# Mutating a minibinder against a FlgN family protein

The target was a FlgN family protein from Geovibrionaceae.

Target sequence: MELVKDLIDILKSQEKLYQEMKHILECETECVVTWDANKTIELVKKKDTLAYKEKILDEAFRTGLKKIEKELGVEKLRVQDVPEEFAGEYHSELTEIRLKLITVVKEVARLNDSLKILYKTNMSLIEGVFGRLGLAGKNTYGINKGYGKGKTSTISKTG

Starting binder sequence: MSIFEELREKLKEEKEEIKEEAIEKIKEFAPEDEYDQELLYAQVENFIKFLEDISPETLEQLGKNAKVFKYKIDYYDDYFDF

Modelled complex:
Amino acid sequence: MELVKDLIDILKSQEKLYQEMKHILECETECVVTWDANKTIELVKKKDTLAYKEKILDEAFRTGLKKIEKELGVEKLRVQDVPEEFAGEYHSELTEIRLKLITVVKEVARLNDSLKILYKTNMSLIEGVFGRLGLAGKNTYGINKGYGKGKTSTISKTG
Amino acid sequence: MSIFEELREKLKEEKEEIKEEAIEKIKEFAPEDEYDQELLYAQVENFIKFLEDISPETLEQLGKNAKVFKYKIDYYDDYFDF
């Protein structure tokens, strides 16, 4: 029976992807703290790619787990509920990769929480400075429209 | 004249007031985690330096990032919930 081996392979792929996500979030944190706007957007694009891949792996994981549910005649099976007798020689490896995955997912969630604070602070600081300058100050998104352009004067040839 | 000339003049005249106002704003978020607190203070120090060297291109990109932030952060919360 290779169902447990297939599940382990999916979980290993997920763990590797979350390690990549962790690294990207660490880089993003530094970029947001140092106001590197161009690099921040590059990292967000990489994040989008990883999120798409994770969704595909999650679907594969749920399909793999459902196959084991059918074989065992149970419902709502979790990885930790896979019987040791059913997993056989793969039980130890399954347990180990589950714990590794949980650990890195928690680290990613923590980094994401920190980033939420940093981005909100980012917006607040920008809003504060433009409010002090008296520019279109009620519209926090107006800074991306180039409101700093001076009046255009084409007096001689206006048509 | 330009928004950038106004910003630079205000920064020269009111640098300490702008920094103090920025510090008061990060206190509104009041994270209890010391690491997050350190990040916010570093963010303020770097903000002042960023304003001194800001360009039209950088400001435009920052505005784009603000739009992406609101959309992307909310979207990703569901992906990483185990």

All structures and binding effects here were computed, and would need confirming by experiment.

## Lys72Met

Our calculations indicated that Lys72Met favored complex formation relative to the starting design. In binder helix 3, Lys72 had touched target Val44 and formed a salt bridge with Asp48. Methionine gave up the bridge and lay against target Val44 and Tyr119, suggesting that a nonpolar chain suited this patch, although the whole binder also shifted. This candidate became the reference, the best design so far.

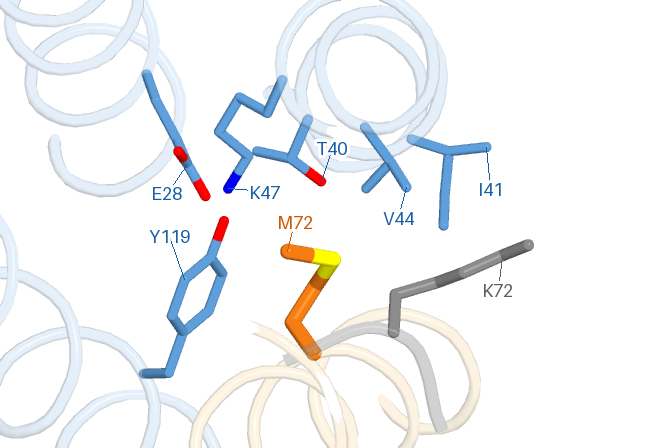
Lys72Met near target Val44 and Tyr119, with the old binder laid onto the new pose, the old side chain gray, the new one orange and target residues blue. Here and below, any dashes link polar atoms that lie close in one sampled model; the text follows the consensus of the predictions, so the two can differ.

## Gln43Leu, Asn65Tyr and Tyr75Thr

In this binder, Gln43Leu, Asn65Tyr and Tyr75Thr together reduced predicted binding. Gln43, in binder helix 2, had hydrogen-bonded to target Asn122 and the Leu118 backbone, which leucine's side chain could not do. In helix 3, Thr75 lost tyrosine's contacts, including a hydrogen bond to target Asp48. These losses apparently outweighed Tyr65's new bonds to the target backbone, and the reference stayed.

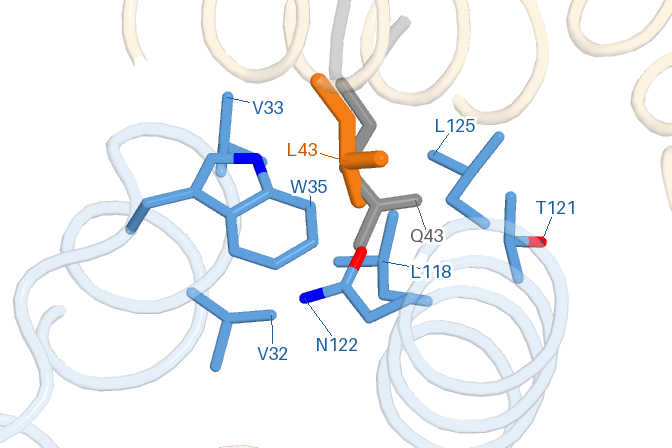
Gln43Leu among target Trp35, Leu118 and Asn122.

## Lys25Gly, Leu40Gln and Gly63Arg

With Lys25Gly, Leu40Gln and Gly63Arg, the candidate was predicted to bind more tightly than the reference. In helix 2, Gln40 traded leucine's nonpolar contacts for a hydrogen bond to target Thr121. In helix 3, Arg63 rested against target Phe130, which glycine had scarcely reached. Either gain may have offset helix 1's lost contact between Lys25 and target Ser124. All three mutations were carried forward.

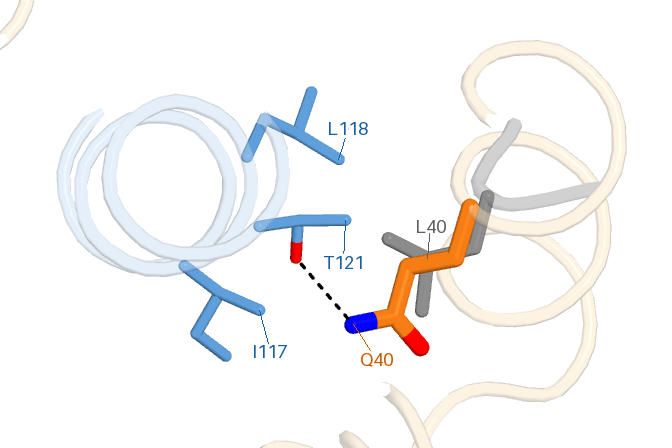
Leu40Gln beside target Ile117, Leu118 and Thr121.

## Phe29Tyr, Gln43Leu and Phe69Pro

The computed effect of Phe29Tyr, Gln43Leu and Phe69Pro on binding was strongly detrimental. Binder Phe69 had nestled among target Trp35, Tyr119, Met123 and Ile126. Proline abandoned that patch and may have distorted helix 3. Leu43 again lacked glutamine's side-chain hydrogen bonds, the binder's loop residue Tyr29 only grazed the target, and the pose shifted. None was kept.

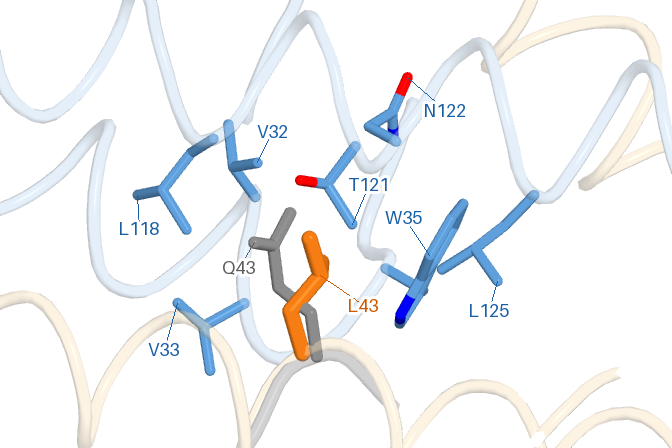
Gln43Leu with target Val33, Thr121 and Asn122.

## Gly25Lys, Phe29His and Asn65Met

Comparing Gly25Lys, Phe29His and Asn65Met with the reference gave the candidate the advantage in predicted binding. The restored Lys25 hydrogen-bonded to target Ser124, while Met65 kept its contact with target Ala37 and added Trp35, a plausible partner for a flexible nonpolar chain. His29 lost phenylalanine's contacts with target Lys120 and Ser124. No single mutation could be credited, and all three entered the reference.

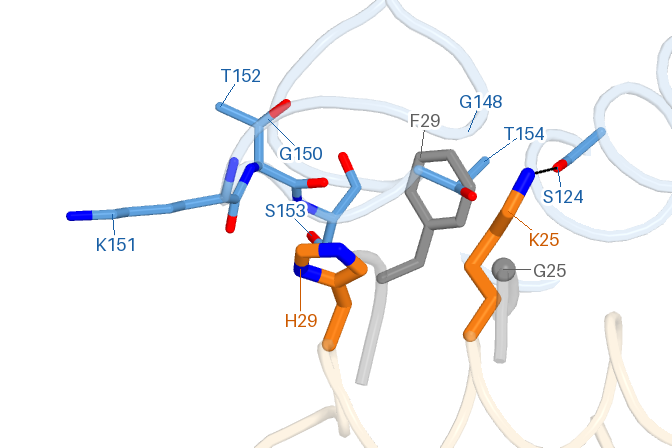
Phe29His and Gly25Lys with target Ser124 and Gly150 to Thr154, the old binder laid onto the new pose.

## Lys67Val

Predicted affinity for the Lys67Val candidate stayed about the same. Lys67, in binder helix 3, had leaned on target Tyr141, whereas valine made no lasting contact. That interaction therefore seemed dispensable, but the reference kept its lysine.

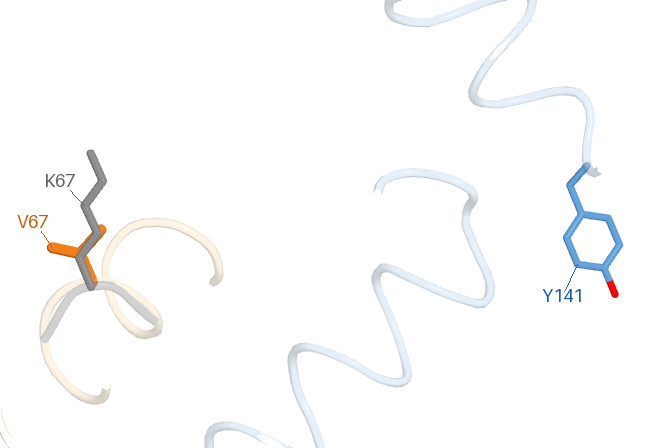
Lys67Val beside target Tyr141.

## Ala22Met, Ala42Gln and Gln61Asn

Our calculations indicated that Ala22Met, Ala42Gln and Gln61Asn disfavored complex formation. Met22 in helix 1 reached target Leu125 and Val129, and Gln42 in helix 2 reached target Val33. Binder position 61 had no steady contact either way. These local gains did not explain the result, though contacts were lost elsewhere, including binder Arg63 with target Phe130. The reference stood.

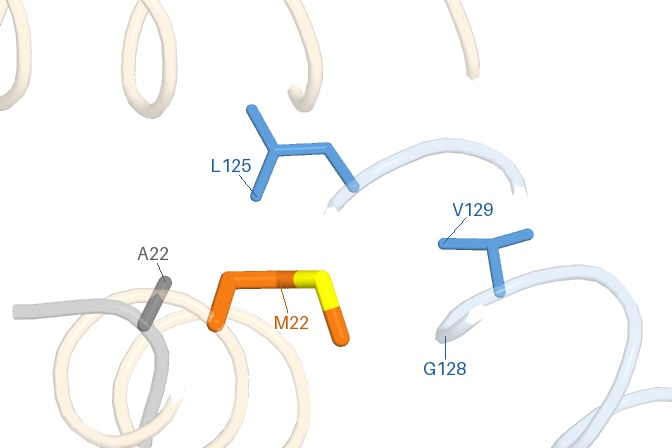
Ala22Met near target Leu125, Gly128 and Val129.

## Glu14Phe, Glu21His and Asp81Leu

In this binder, Glu14Phe, Glu21His and Asp81Leu sharply reduced modelled binding. Each mutation removed a salt bridge: Glu14 and Glu21 in helix 1 had paired with target Arg132, and Asp81 in the binder's tail with target Lys55. Phe14 still lay against the arginine, but packing probably could not replace charge pairing. The candidate was dropped.

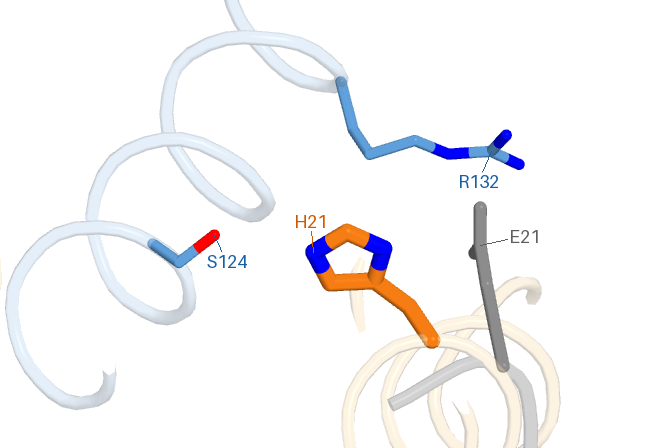
Glu21His near target Ser124 and Arg132.

## Gln43Tyr, Val68Tyr and Phe69Gln

With Gln43Tyr, Val68Tyr and Phe69Gln, the binder was expected to hold the target far more loosely. Tyr43 touched more of the target and kept a hydrogen bond to its Asn122, but lost the one to its Leu118 backbone. Gln69 gave up phenylalanine's packing with target Trp35 and Ile126, and position 68 switched from target Ala37 to Ile41. The pose moved, perhaps reflecting a poorer central fit, and the reference was retained.

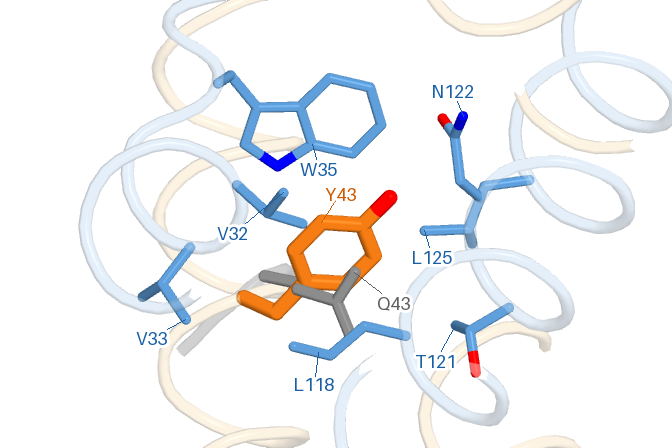
Gln43Tyr among target Trp35, Leu118, Asn122 and Leu125.

## Gln43Leu, Lys70Gln and Tyr76Met

The predicted effect of Gln43Leu, Lys70Gln and Tyr76Met on binding was severely detrimental. Leu43 kept its backbone hydrogen bond to target Trp35 but lost the side-chain bonds. In helix 3, Met76 preserved much of tyrosine's packing without its hydrogen bonds to target Glu28 and Lys47, and Gln70 let go of target Tyr141. Lost polar anchoring was a likely cause, and the mutations were discarded.

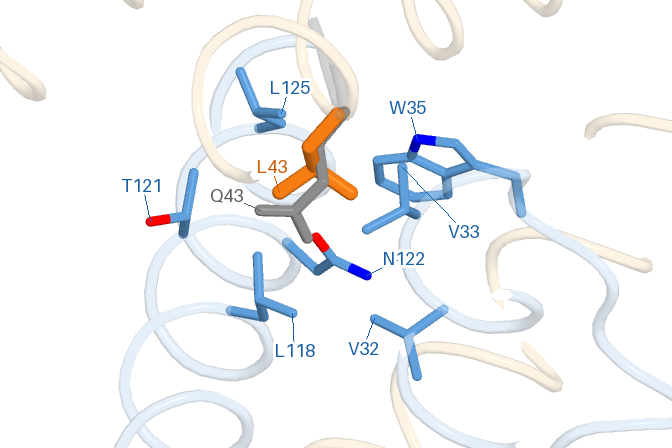
Gln43Leu surrounded by target Val32, Trp35, Asn122 and Leu125.

## Glu14Gln, Glu21Gln and Leu62Asn

Setting Glu14Gln, Glu21Gln and Leu62Asn against the reference gave the reference a large advantage in computed binding. Both glutamines hydrogen-bonded to target Arg132 but, being neutral, formed no salt bridges. This again suggested that charge mattered. However, polar Asn62 in helix 3 also lost leucine's packing against target Phe130 and the pose shifted, so the causes could not be separated. Nothing was carried forward.

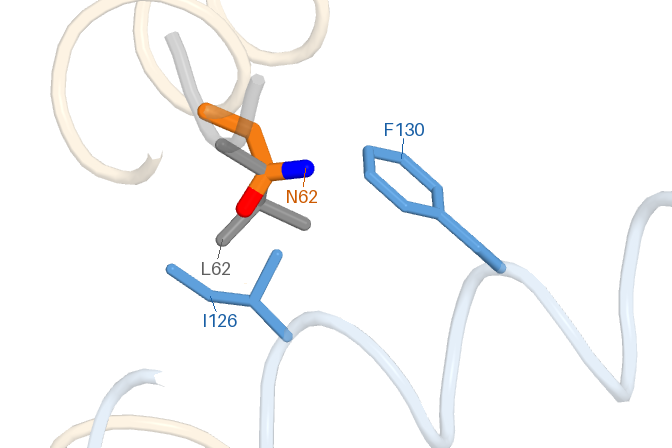
Leu62Asn beside target Ile126 and Phe130.

## Glu21Lys, Gln40Ser and Met65Phe

Predicted affinity for the candidate carrying Glu21Lys, Gln40Ser and Met65Phe fell steeply. Lys21 put a positive charge beside target Arg132, probably turning attraction into repulsion. The shorter Ser40 lost packing with target Ile117 and the hydrogen bond to Thr121. Phe65 touched the same target residues as methionine, making it a less obvious cause. The reference was unchanged.

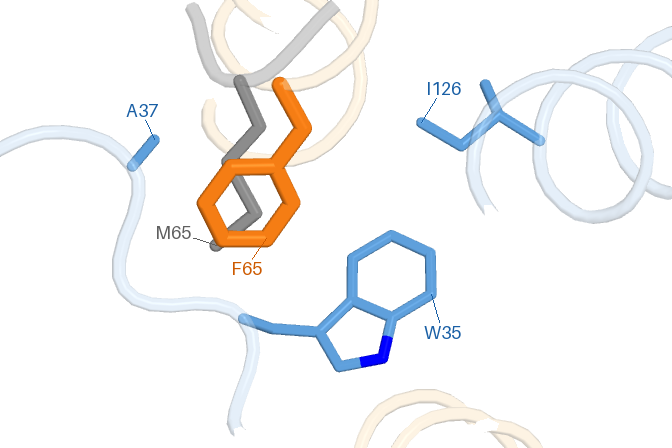
Met65Phe near target Trp35, Ala37 and Ile126.

## Phe47Leu, Phe80Tyr and Phe82Asn

Our calculations indicated that Phe47Leu, Phe80Tyr and Phe82Asn made complex formation less favorable. In the binder's tail, Phe82 had covered a largely nonpolar target patch including Leu17, Tyr18, Met21 and Val108, which asparagine failed to engage. Tyr80 lost contact with target Met21 and Lys47, and Leu47 in binder helix 2 no longer reached target Ile126 or Val129. Reduced hydrophobic burial was a plausible explanation, and the reference kept its phenylalanines.

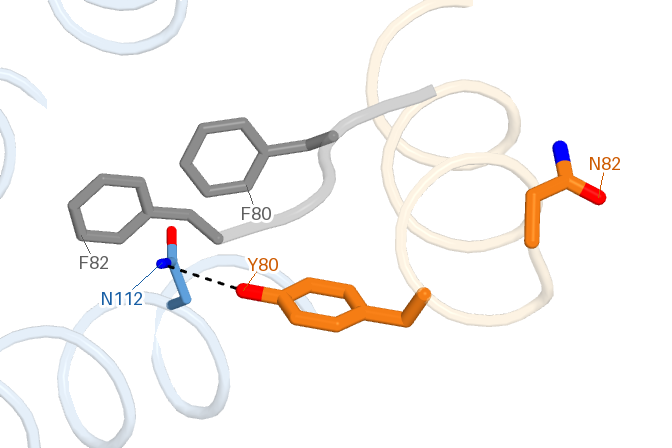
Phe82Asn and Phe80Tyr with target Asn112, the old binder laid onto the new pose.

## Ile23Leu

In this binder, Ile23Leu reduced predicted binding. Neither side chain at this helix 1 position steadily touched the target, so direct contacts did not explain the result. Altered packing within the binder was one possibility. Isoleucine stayed.

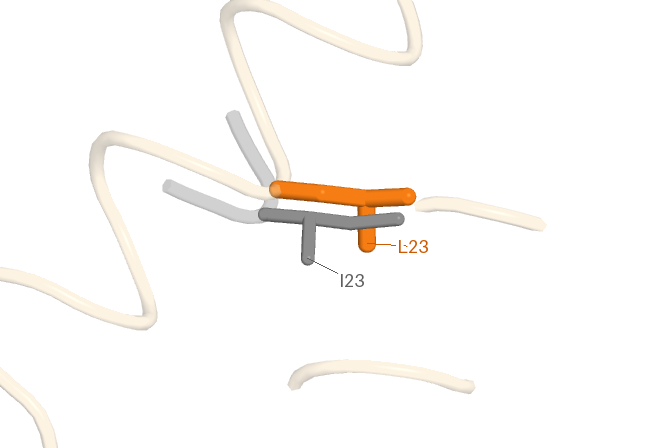
Ile23Leu, with no target residue close enough to be drawn.

## Ile18Ser

With Ile18Ser, the candidate was predicted to bind more loosely than the reference. Ile18, in binder helix 1, had packed against target Val129 and Arg132, whereas serine only brushed the arginine. This suggested that nonpolar bulk was useful alongside the neighboring salt bridges. The mutation was not kept.

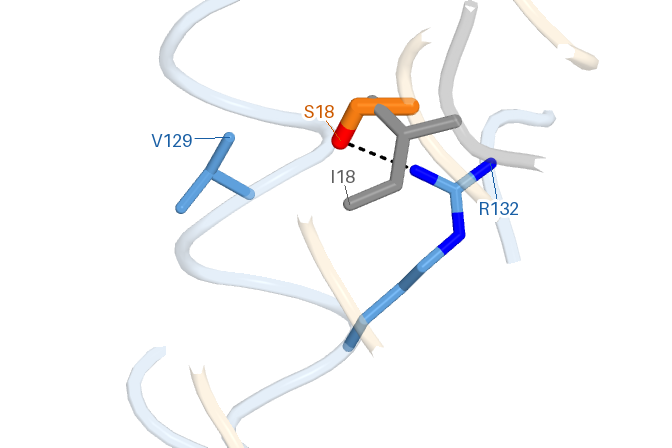
Ile18Ser beside target Val129 and Arg132.

## The final design

The best design was the reference established by Gly25Lys, Phe29His and Asn65Met. It differed from the start by Phe29His, Leu40Gln, Gly63Arg, Asn65Met and Lys72Met, position 25 having returned to lysine. Its predicted binding was far better than the starting design's, and its interface was modelled with confidence.

Final binder sequence: MSIFEELREKLKEEKEEIKEEAIEKIKEHAPEDEYDQELQYAQVENFIKFLEDISPETLEQLRKMAKVFKYMIDYYDDYFDF

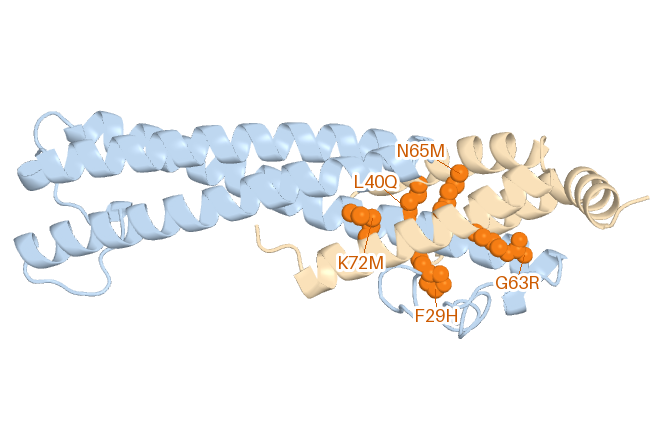
The whole final complex, with the target pale blue, the binder pale orange and side chains that differ from the start as orange spheres.

## What this target wanted from a binder

The predictions favored broad hydrophobic packing. Binder Phe47 and Phe69 lay against target Trp35 and Ile126, while binder Phe80 and Phe82 covered the area around target Met21. Methionine suited binder position 72, and isoleucine was preferred to serine at 18 and to leucine at 23. Binder Met65 and Arg63 added packing, though each arrived with other mutations.

They also favored well-placed polar groups: binder Gln43 bonding to target Asn122 and the Leu118 backbone, Gln40 to target Thr121, and Tyr76 to target Glu28 and Lys47. Acidic side chains at binder positions 14, 17 and 21 complemented target Arg132, as Asp81 did target Lys55.

The predictions argued against removing or reversing those charges, replacing binder Gln43 with leucine or tyrosine, and putting proline or smaller polar residues at the binder's hydrophobic anchors. Most of this evidence came from grouped mutations, leaving individual contributions uncertain.